# Reading a Minibinder's Interface with an Aminotransferase

The starting design is an 87-residue minibinder with no reliably modelled position on its target, an aminotransferase class V-fold PLP-dependent enzyme from Bdellovibrionales.

Starting binder: GGISSSEFMEVLREMSKNFRLLREFIRELKRKRPGATDEEIMEEVKKFIKKNNIRLYEDGKRLEPDELVRMSNEELKSLLRYLLIFE

Target: MSEPNATKGFGSDNHAGVHPAIMESLVHINSGHSPSYGTDPLSHELYKLVEKLFGSTAEAHMVFNGTAANVLAIKSLVSSHHSIVCTTDSHLNVDECGAPEANIGCKLIAVPTEHGKLTPAQVEETLIRKGDQHFSQVKAISITQPTELGTLYSKEEMLALSQCAKQHGLFFHVDGARFIYAAEALNATFKELTADVGVDALSFGGTKNGLLFGEMVILFNDQAKKDFKYVRKQQMQLPSKMRFLAAQFLQLLGPEELWKQIAREGHSKALELATRLKDIDGVEVVHPVQANSVFMKFPQAWTKPLRDRHFFYIWDEKTWIARLMISFDTTLDDIESFIQTINEVKKL

The two are predicted to dock like this:
Amino acid sequence: MSEPNATKGFGSDNHAGVHPAIMESLVHINSGHSPSYGTDPLSHELYKLVEKLFGSTAEAHMVFNGTAANVLAIKSLVSSHHSIVCTTDSHLNVDECGAPEANIGCKLIAVPTEHGKLTPAQVEETLIRKGDQHFSQVKAISITQPTELGTLYSKEEMLALSQCAKQHGLFFHVDGARFIYAAEALNATFKELTADVGVDALSFGGTKNGLLFGEMVILFNDQAKKDFKYVRKQQMQLPSKMRFLAAQFLQLLGPEELWKQIAREGHSKALELATRLKDIDGVEVVHPVQANSVFMKFPQAWTKPLRDRHFFYIWDEKTWIARLMISFDTTLDDIESFIQTINEVKKL
Amino acid sequence: GGISSSEFMEVLREMSKNFRLLREFIRELKRKRPGATDEEIMEEVKKFIKKNNIRLYEDGKRLEPDELVRMSNEELKSLLRYLLIFE
């Protein structure tokens, strides 16, 4: 058999394989029998590690995918007569095929923002018709950290949102598909960015960070914890061979902090790519580069010849902005090759 | 059968530590010697592996320091690229 296709593009960190260290962890546990459904020794080690990293109130639940993490986190906090405030760019709003609506019955109130960041003032503007039986009642804020545009909320911005939520009786959910980049960039502990800033539930990403499969729902709110395990089972999100999800997270989050290495490398390479792109006539980097993505505005005519060699998505067809995503296995040679391709295409 | 939780946590720690140590060593070596060839880097990596008793893992097998040092520089480079230790 020939080698797998080694071509690496900039489409998504979901396109990368499994991080070699994480793959080795999976291989090493693949013998003997172990209890299923989350009562095995490795799952218990992970629950302890999450409490250490996120604070003593943190309760971890492993699930299969990011949509499940978001749906279950929010379902633990709200009912079908409620609304969730999010951004128009949020994955929750645009890329879950209506899963929150279908599985919770809630309404999403999507707010347009600059750079993908929701503010307390924007939340407060949605709080109309309180007590009106005809109007779904806002009950939660959902933000993405880092945002879909690769920007970050500061600790102060997160705390301000949390304080706004508490003031108005709302819960605070965070979609943390790429959360490791926020913790690294802010030089913060996971606790400092969650429990300490009043997060009620976190969707914690795995697959974008080098896992084969698996995400976590991390619950800080006692109400959310109460019946979560039953809801997870009803929503078809209880993995049987749970030790394999646990092993991956133990490698990612363990004491040598693989997550920090991945985040530092990914951000550094996104900055390198952005720096190279800023020197090219016809290209604009349109958002701050604070995580592992670069948003470039570029000539539409370059699209086909670039994408024939380096896959990427067009993020905004109206302004012709591409999203260029760095994966844990992206190299400086991959970036150099992309820049060389641009220079070739530019002279046509 | 199988690997105990305690044994797995020890393998995990060794694996993560050695990945980190080698990546940091190579990064620092490239910084100090920006003109170094891949061949020169692999020779220094072999010295580092031996001095620090570095073990790596591939396909569930532990690779001992003497095994790693005995590889050709091209074989070692290919392994380290596969493991995401070397670009």

Every structure and outcome here is computed, and none is measured in a laboratory. Each round mutates the running best, which at first is the starting design.

## Helix 1 and the C-terminal region

Round 1. The binder's Met15 and Phe19 lie in helix 1, with no contacts that can be assigned. Does Met15Ala + Phe19Tyr undermine the running best against the target?

Prediction: Yes, it undermines it. The placement stays uncertain, and neither mutation can be blamed alone.

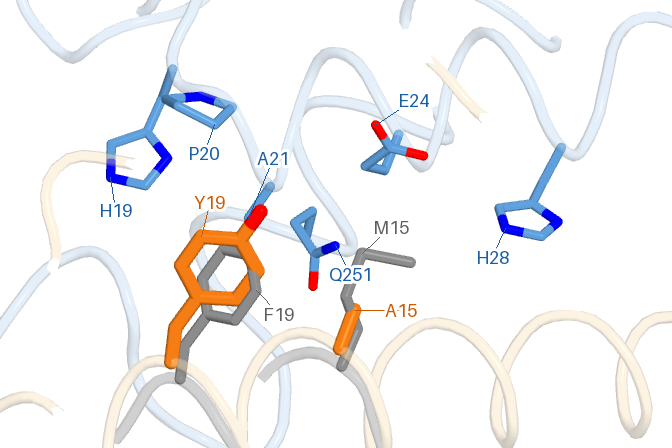
Met15Ala + Phe19Tyr, with old side chains in gray, new ones in orange, and target residues including Ala21, Glu24 and His28 in blue. In every panel, a dashed line is a polar contact in that particular model; only those that persist from model to model count as bonds in the text.

Round 2. The binder's Val11, also in helix 1, likewise has no known partner. True or false: relative to the running best, Val11Ala would favor binding.

Prediction: False; it would disfavor binding. Losing nonpolar bulk may matter, but there is no dependable pose to confirm this.

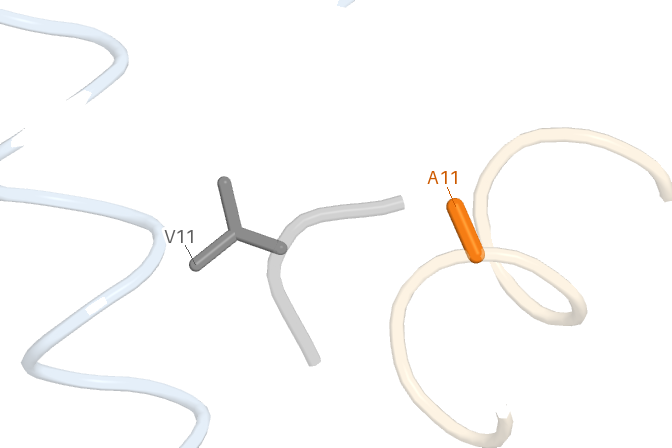
Val11Ala, with the old binder laid onto the new pose and no target residue close enough to draw.

Round 3. Neither Met15 nor Glu87, the binder's last residue, has a defined contact. Does Met15Lys + Glu87Met compromise binding relative to the running best?

Prediction: Yes, it compromises it. The pose is again unresolved, so contacts offer no explanation. The starting design stays.

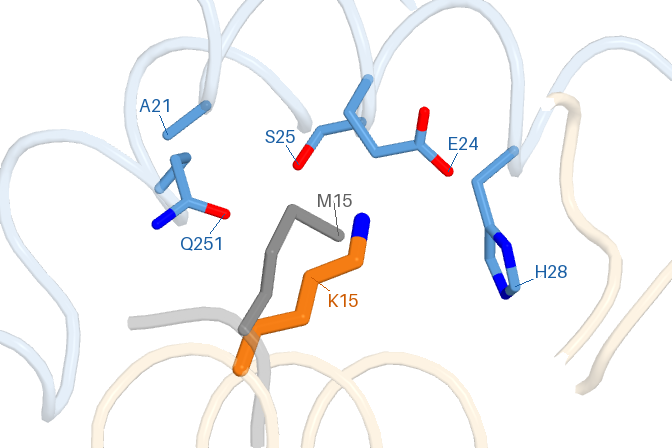
Met15Lys near target Ala21, Glu24, Ser25, His28 and Gln251.

Round 4. The binder's Tyr82 sits in helix 4, its partners unknown. Would Tyr82Lys likely compromise the binder's hold on the target?

Prediction: Unlikely; the hold would probably tighten. The binder now takes a definite position, though Lys82 only grazes target Pro20. That contact hardly explains the gain; perhaps a charged side chain suits a spot open to water. Tyr82Lys is carried forward.

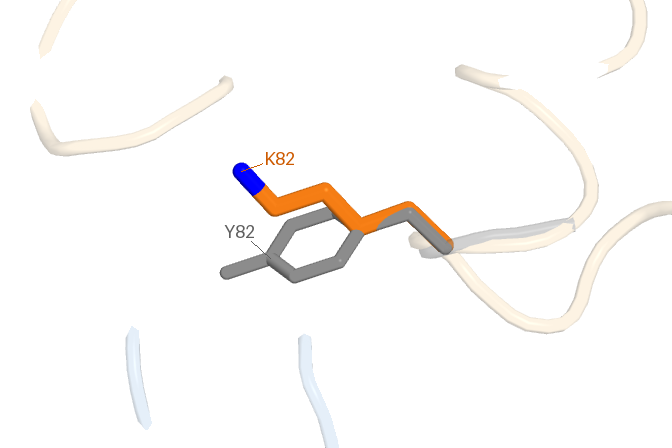
Tyr82Lys, with no target residue near enough to show.

Round 5. In helix 1, the binder's Leu12 rests against target Ser25, Leu250 and Gln251. How would Leu12Gln change the interaction?

Prediction: It likely wouldn't change it. Glutamine still meets target Leu250 and Gln251, and it hydrogen-bonds to Gln251 and the backbone of Ala247. These bonds may just offset the cost of partly burying a polar group. Leucine stays.

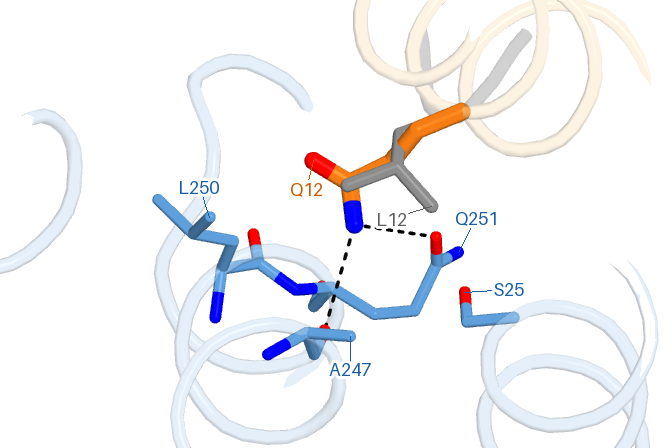
Leu12Gln among target Ser25, Ala247, Leu250 and Gln251.

## Charged contacts at the tail and helix 1

Round 6. The binder's Glu87 forms a salt bridge with target Lys269. It also touches the target's Thr331, hydrogen-bonds to its Leu332 backbone and lies near its like-charged Glu265. Does Glu87Tyr undermine what the running best already does well?

Prediction: Yes, it undermines it. The binder can no longer be placed reliably. Tyrosine is neutral and cannot form the salt bridge, a plausible cause. Glutamate stays.

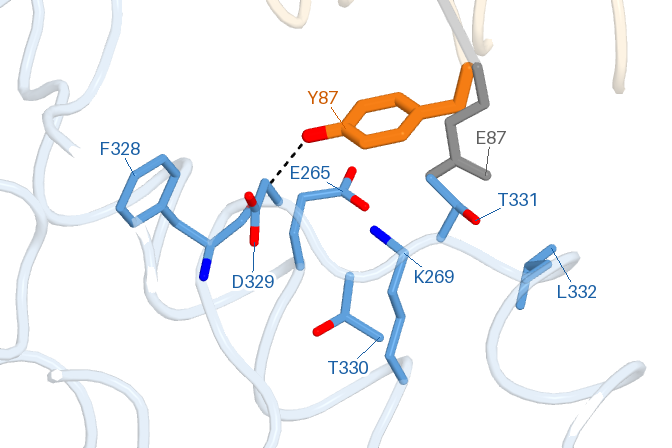
Glu87Tyr beside target Glu265, Lys269, Thr331 and Leu332.

Round 7. The binder's Arg23, in helix 1, lies against target Glu265 in a salt bridge, while its Glu87 pairs with target Lys269. True or false: relative to the running best, Arg23Lys + Glu87Lys would favor binding.

Prediction: False; it would strongly disfavor binding. The defined pose is lost. Reversing the tail's charge could turn attraction to target Lys269 into repulsion, though Arg23Lys may contribute too. Neither is kept.

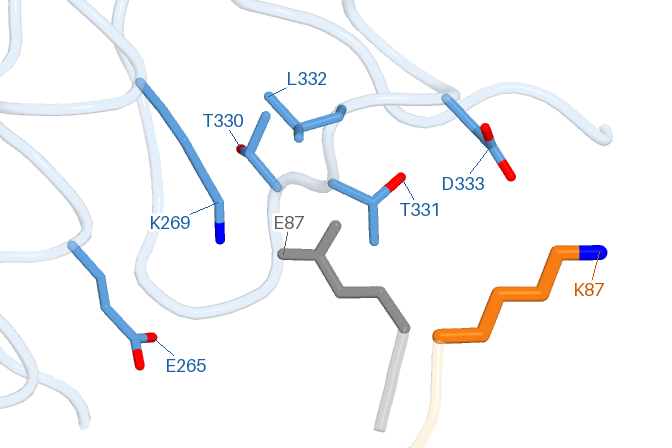
Glu87Lys beside target Glu265, Lys269 and the stretch from Thr330 to Asp333.

## The start of helix 1, and helix 4

Round 8. Early in helix 1, the binder's Ser5 only brushes target Pro41, Leu42 and Glu45. Does Ser5Val compromise binding relative to the running best?

Prediction: No, it's an improvement. Valine settles against all three residues. Its branched, nonpolar side chain probably fits the proline and leucine surface better than a small hydroxyl group does. Ser5Val joins the running best.

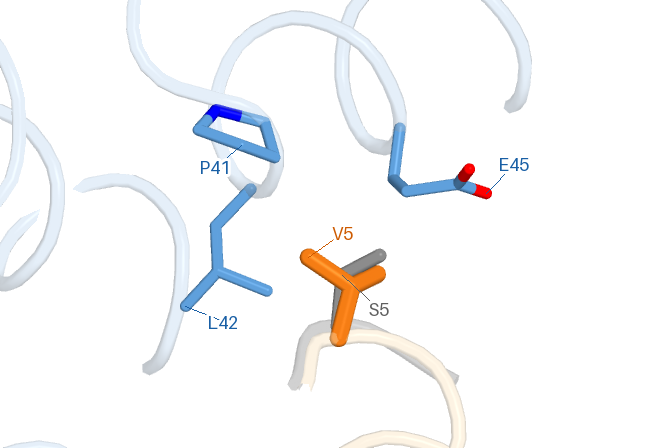
Ser5Val with target Pro41, Leu42 and Glu45.

Round 9. The binder's Lys82 makes only glancing contact with target Pro20. Would Lys82Met likely compromise the binder's hold?

Prediction: Yes, it would likely loosen it. Methionine touches the proline just as lightly, so contacts do not explain the difference. Both methionine and tyrosine trail lysine, suggesting that charge or polarity helps here. Lysine stays.

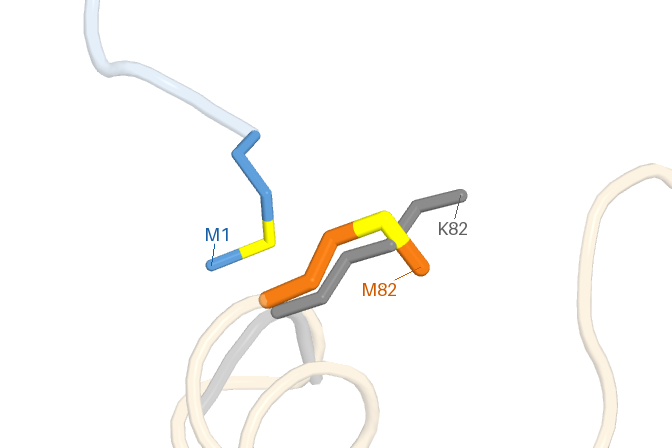
Lys82Met with target Met1.

## Along helix 1 and the loop at target Glu24

Round 10. Midway along helix 1, the binder's Ser16 hydrogen-bonds to target Gln251 and leans on target Glu256. How would Ser16Asn change the interaction?

Prediction: It would strengthen it. Asparagine keeps both contacts, and the binder's Met9 and Arg13 now reach target Pro255. The longer polar side chain may let the helix seat itself more favorably. Ser16Asn is carried forward.

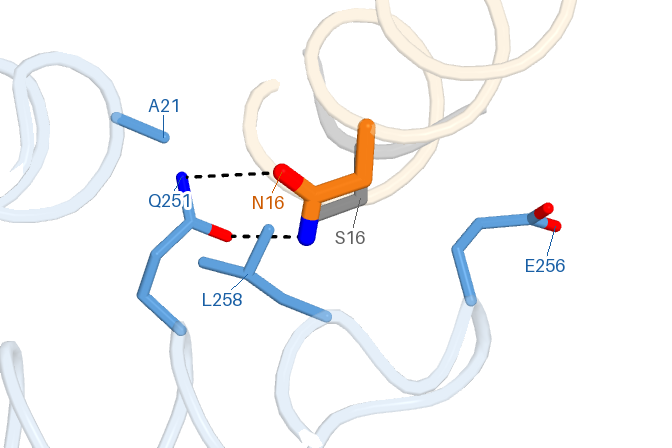
Ser16Asn among target Ala21, Gln251, Glu256 and Leu258.

Round 11. The binder's loop residue Asp59 makes a backbone hydrogen bond to target Glu24, with the two negative side chains close together. Does Asp59Gly undermine what the running best does well?

Prediction: No, it keeps pace. Glycine preserves the bond and removes the repulsion, but added flexibility may cancel that benefit. Aspartate stays.

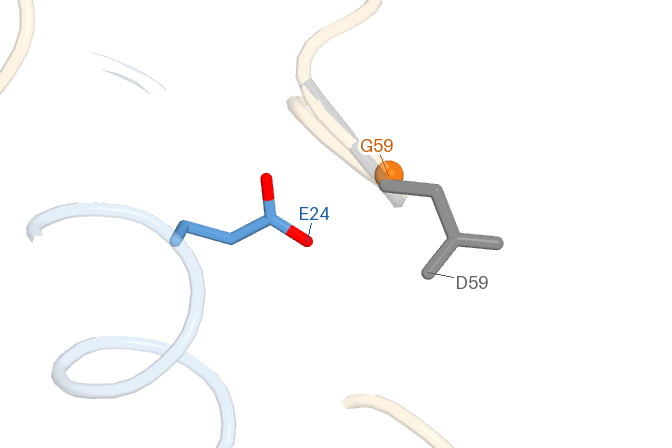
Asp59Gly beside target Glu24.

Round 12. In helix 1, the binder's Val11 touches target His28, and its Phe19 lies against target Leu258 and Gln261. True or false: relative to the running best, Val11Ile + Phe19Met would favor binding.

Prediction: True. Isoleucine stays on target His28, while methionine meets target Ala21 instead. The gain comes even though binder Arg23 loses its packing and salt bridge with target Glu265. Extra bulk at position 11 or flexibility at 19 may improve the fit, but their effects cannot be separated. Both are kept.

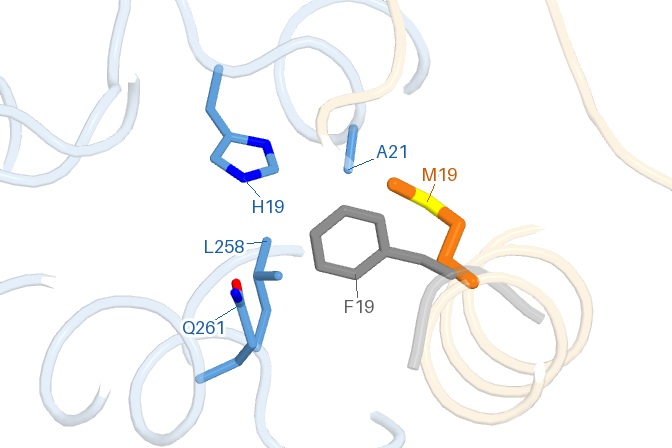
Phe19Met among target His19, Ala21, Leu258 and Gln261.

Round 13. The binder's Val5 covers target Pro41, Leu42 and Glu45, while its Glu87 engages target Lys269, Thr331 and Leu332. Does Val5Ala + Glu87Ala compromise binding relative to the running best?

Prediction: Yes, it compromises it. Binder Ala5 reaches only target Pro41, and binder Ala87 makes no lasting contact. Either shortened side chain could account for the loss, and neither is kept.

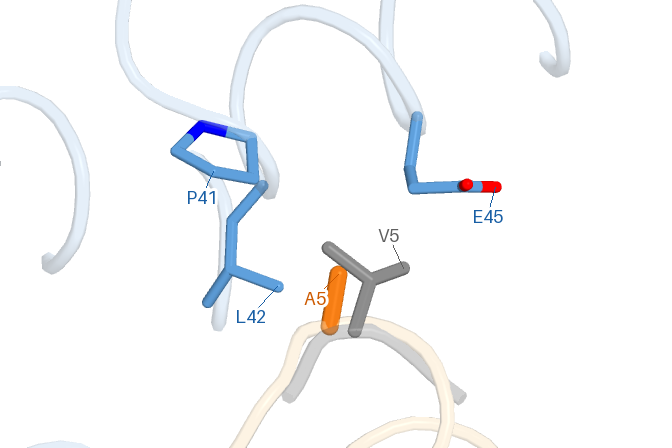
Val5Ala with target Pro41, Leu42 and Glu45.

Round 14. The binder's Leu12 still contacts target Ser25, Leu250 and Gln251. Would Leu12Ile likely compromise the binder's hold?

Prediction: Unlikely; the hold probably stays the same. Isoleucine trades target Ser25 for Pro255, while binder Phe8 trades target His28 for Leu250. The exchanges seem to balance, and leucine stays.

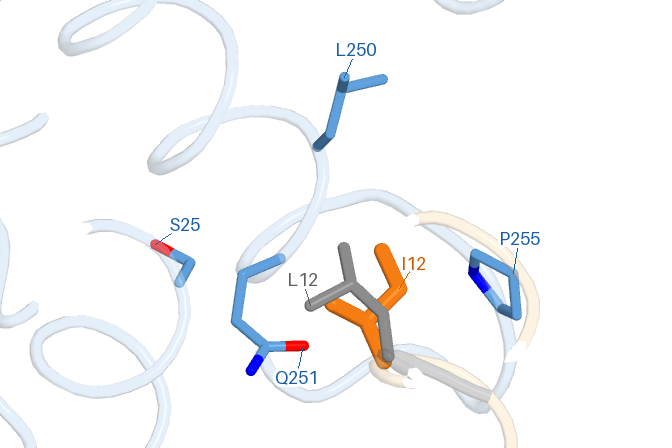
Leu12Ile among target Ser25, Leu250, Gln251 and Pro255.

## The whole interface

The overall best carries Ser5Val + Val11Ile + Ser16Asn + Phe19Met + Tyr82Lys. Its interface is modelled with confidence, and it is predicted to bind far better than the starting design.

Final binder: GGISVSEFMEILREMNKNMRLLREFIRELKRKRPGATDEEIMEEVKKFIKKNNIRLYEDGKRLEPDELVRMSNEELKSLLRKLLIFE

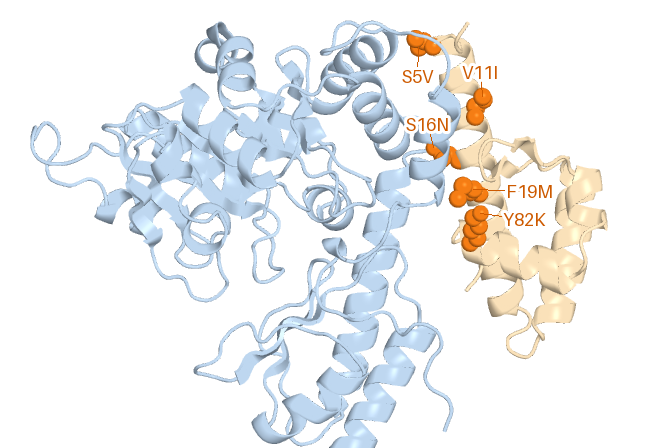
The final complex, with the target in pale blue, the binder in pale orange and side chains that differ from the start as orange spheres.

The predictions favor a binder whose helix 1 presents a largely nonpolar face. Its Val5 covers target Pro41 and Leu42, its Phe8 and Ile11 meet target His28, and its Met15 and Met19 share target Ala21. Position 12 accepts leucine, isoleucine or glutamine. Polar contacts complete the helix: binder Asn16 bonds to target Gln251, and binder Arg20, never varied, pairs with target Glu256.

Elsewhere on the binder, the predictions favor lysine at 82 and glutamate at 87, facing target Lys269. Leu84 adds packing near target Phe328, while position 59 bonds through its backbone and tolerates glycine. They argue against serine at 5, alanine at 11, tyrosine or methionine at 82, and giving up the acidic side chain at 87. Alanine at 5, alanine or lysine at 15, tyrosine at 19 and lysine at 23 also merit caution, though each appears only in a pair.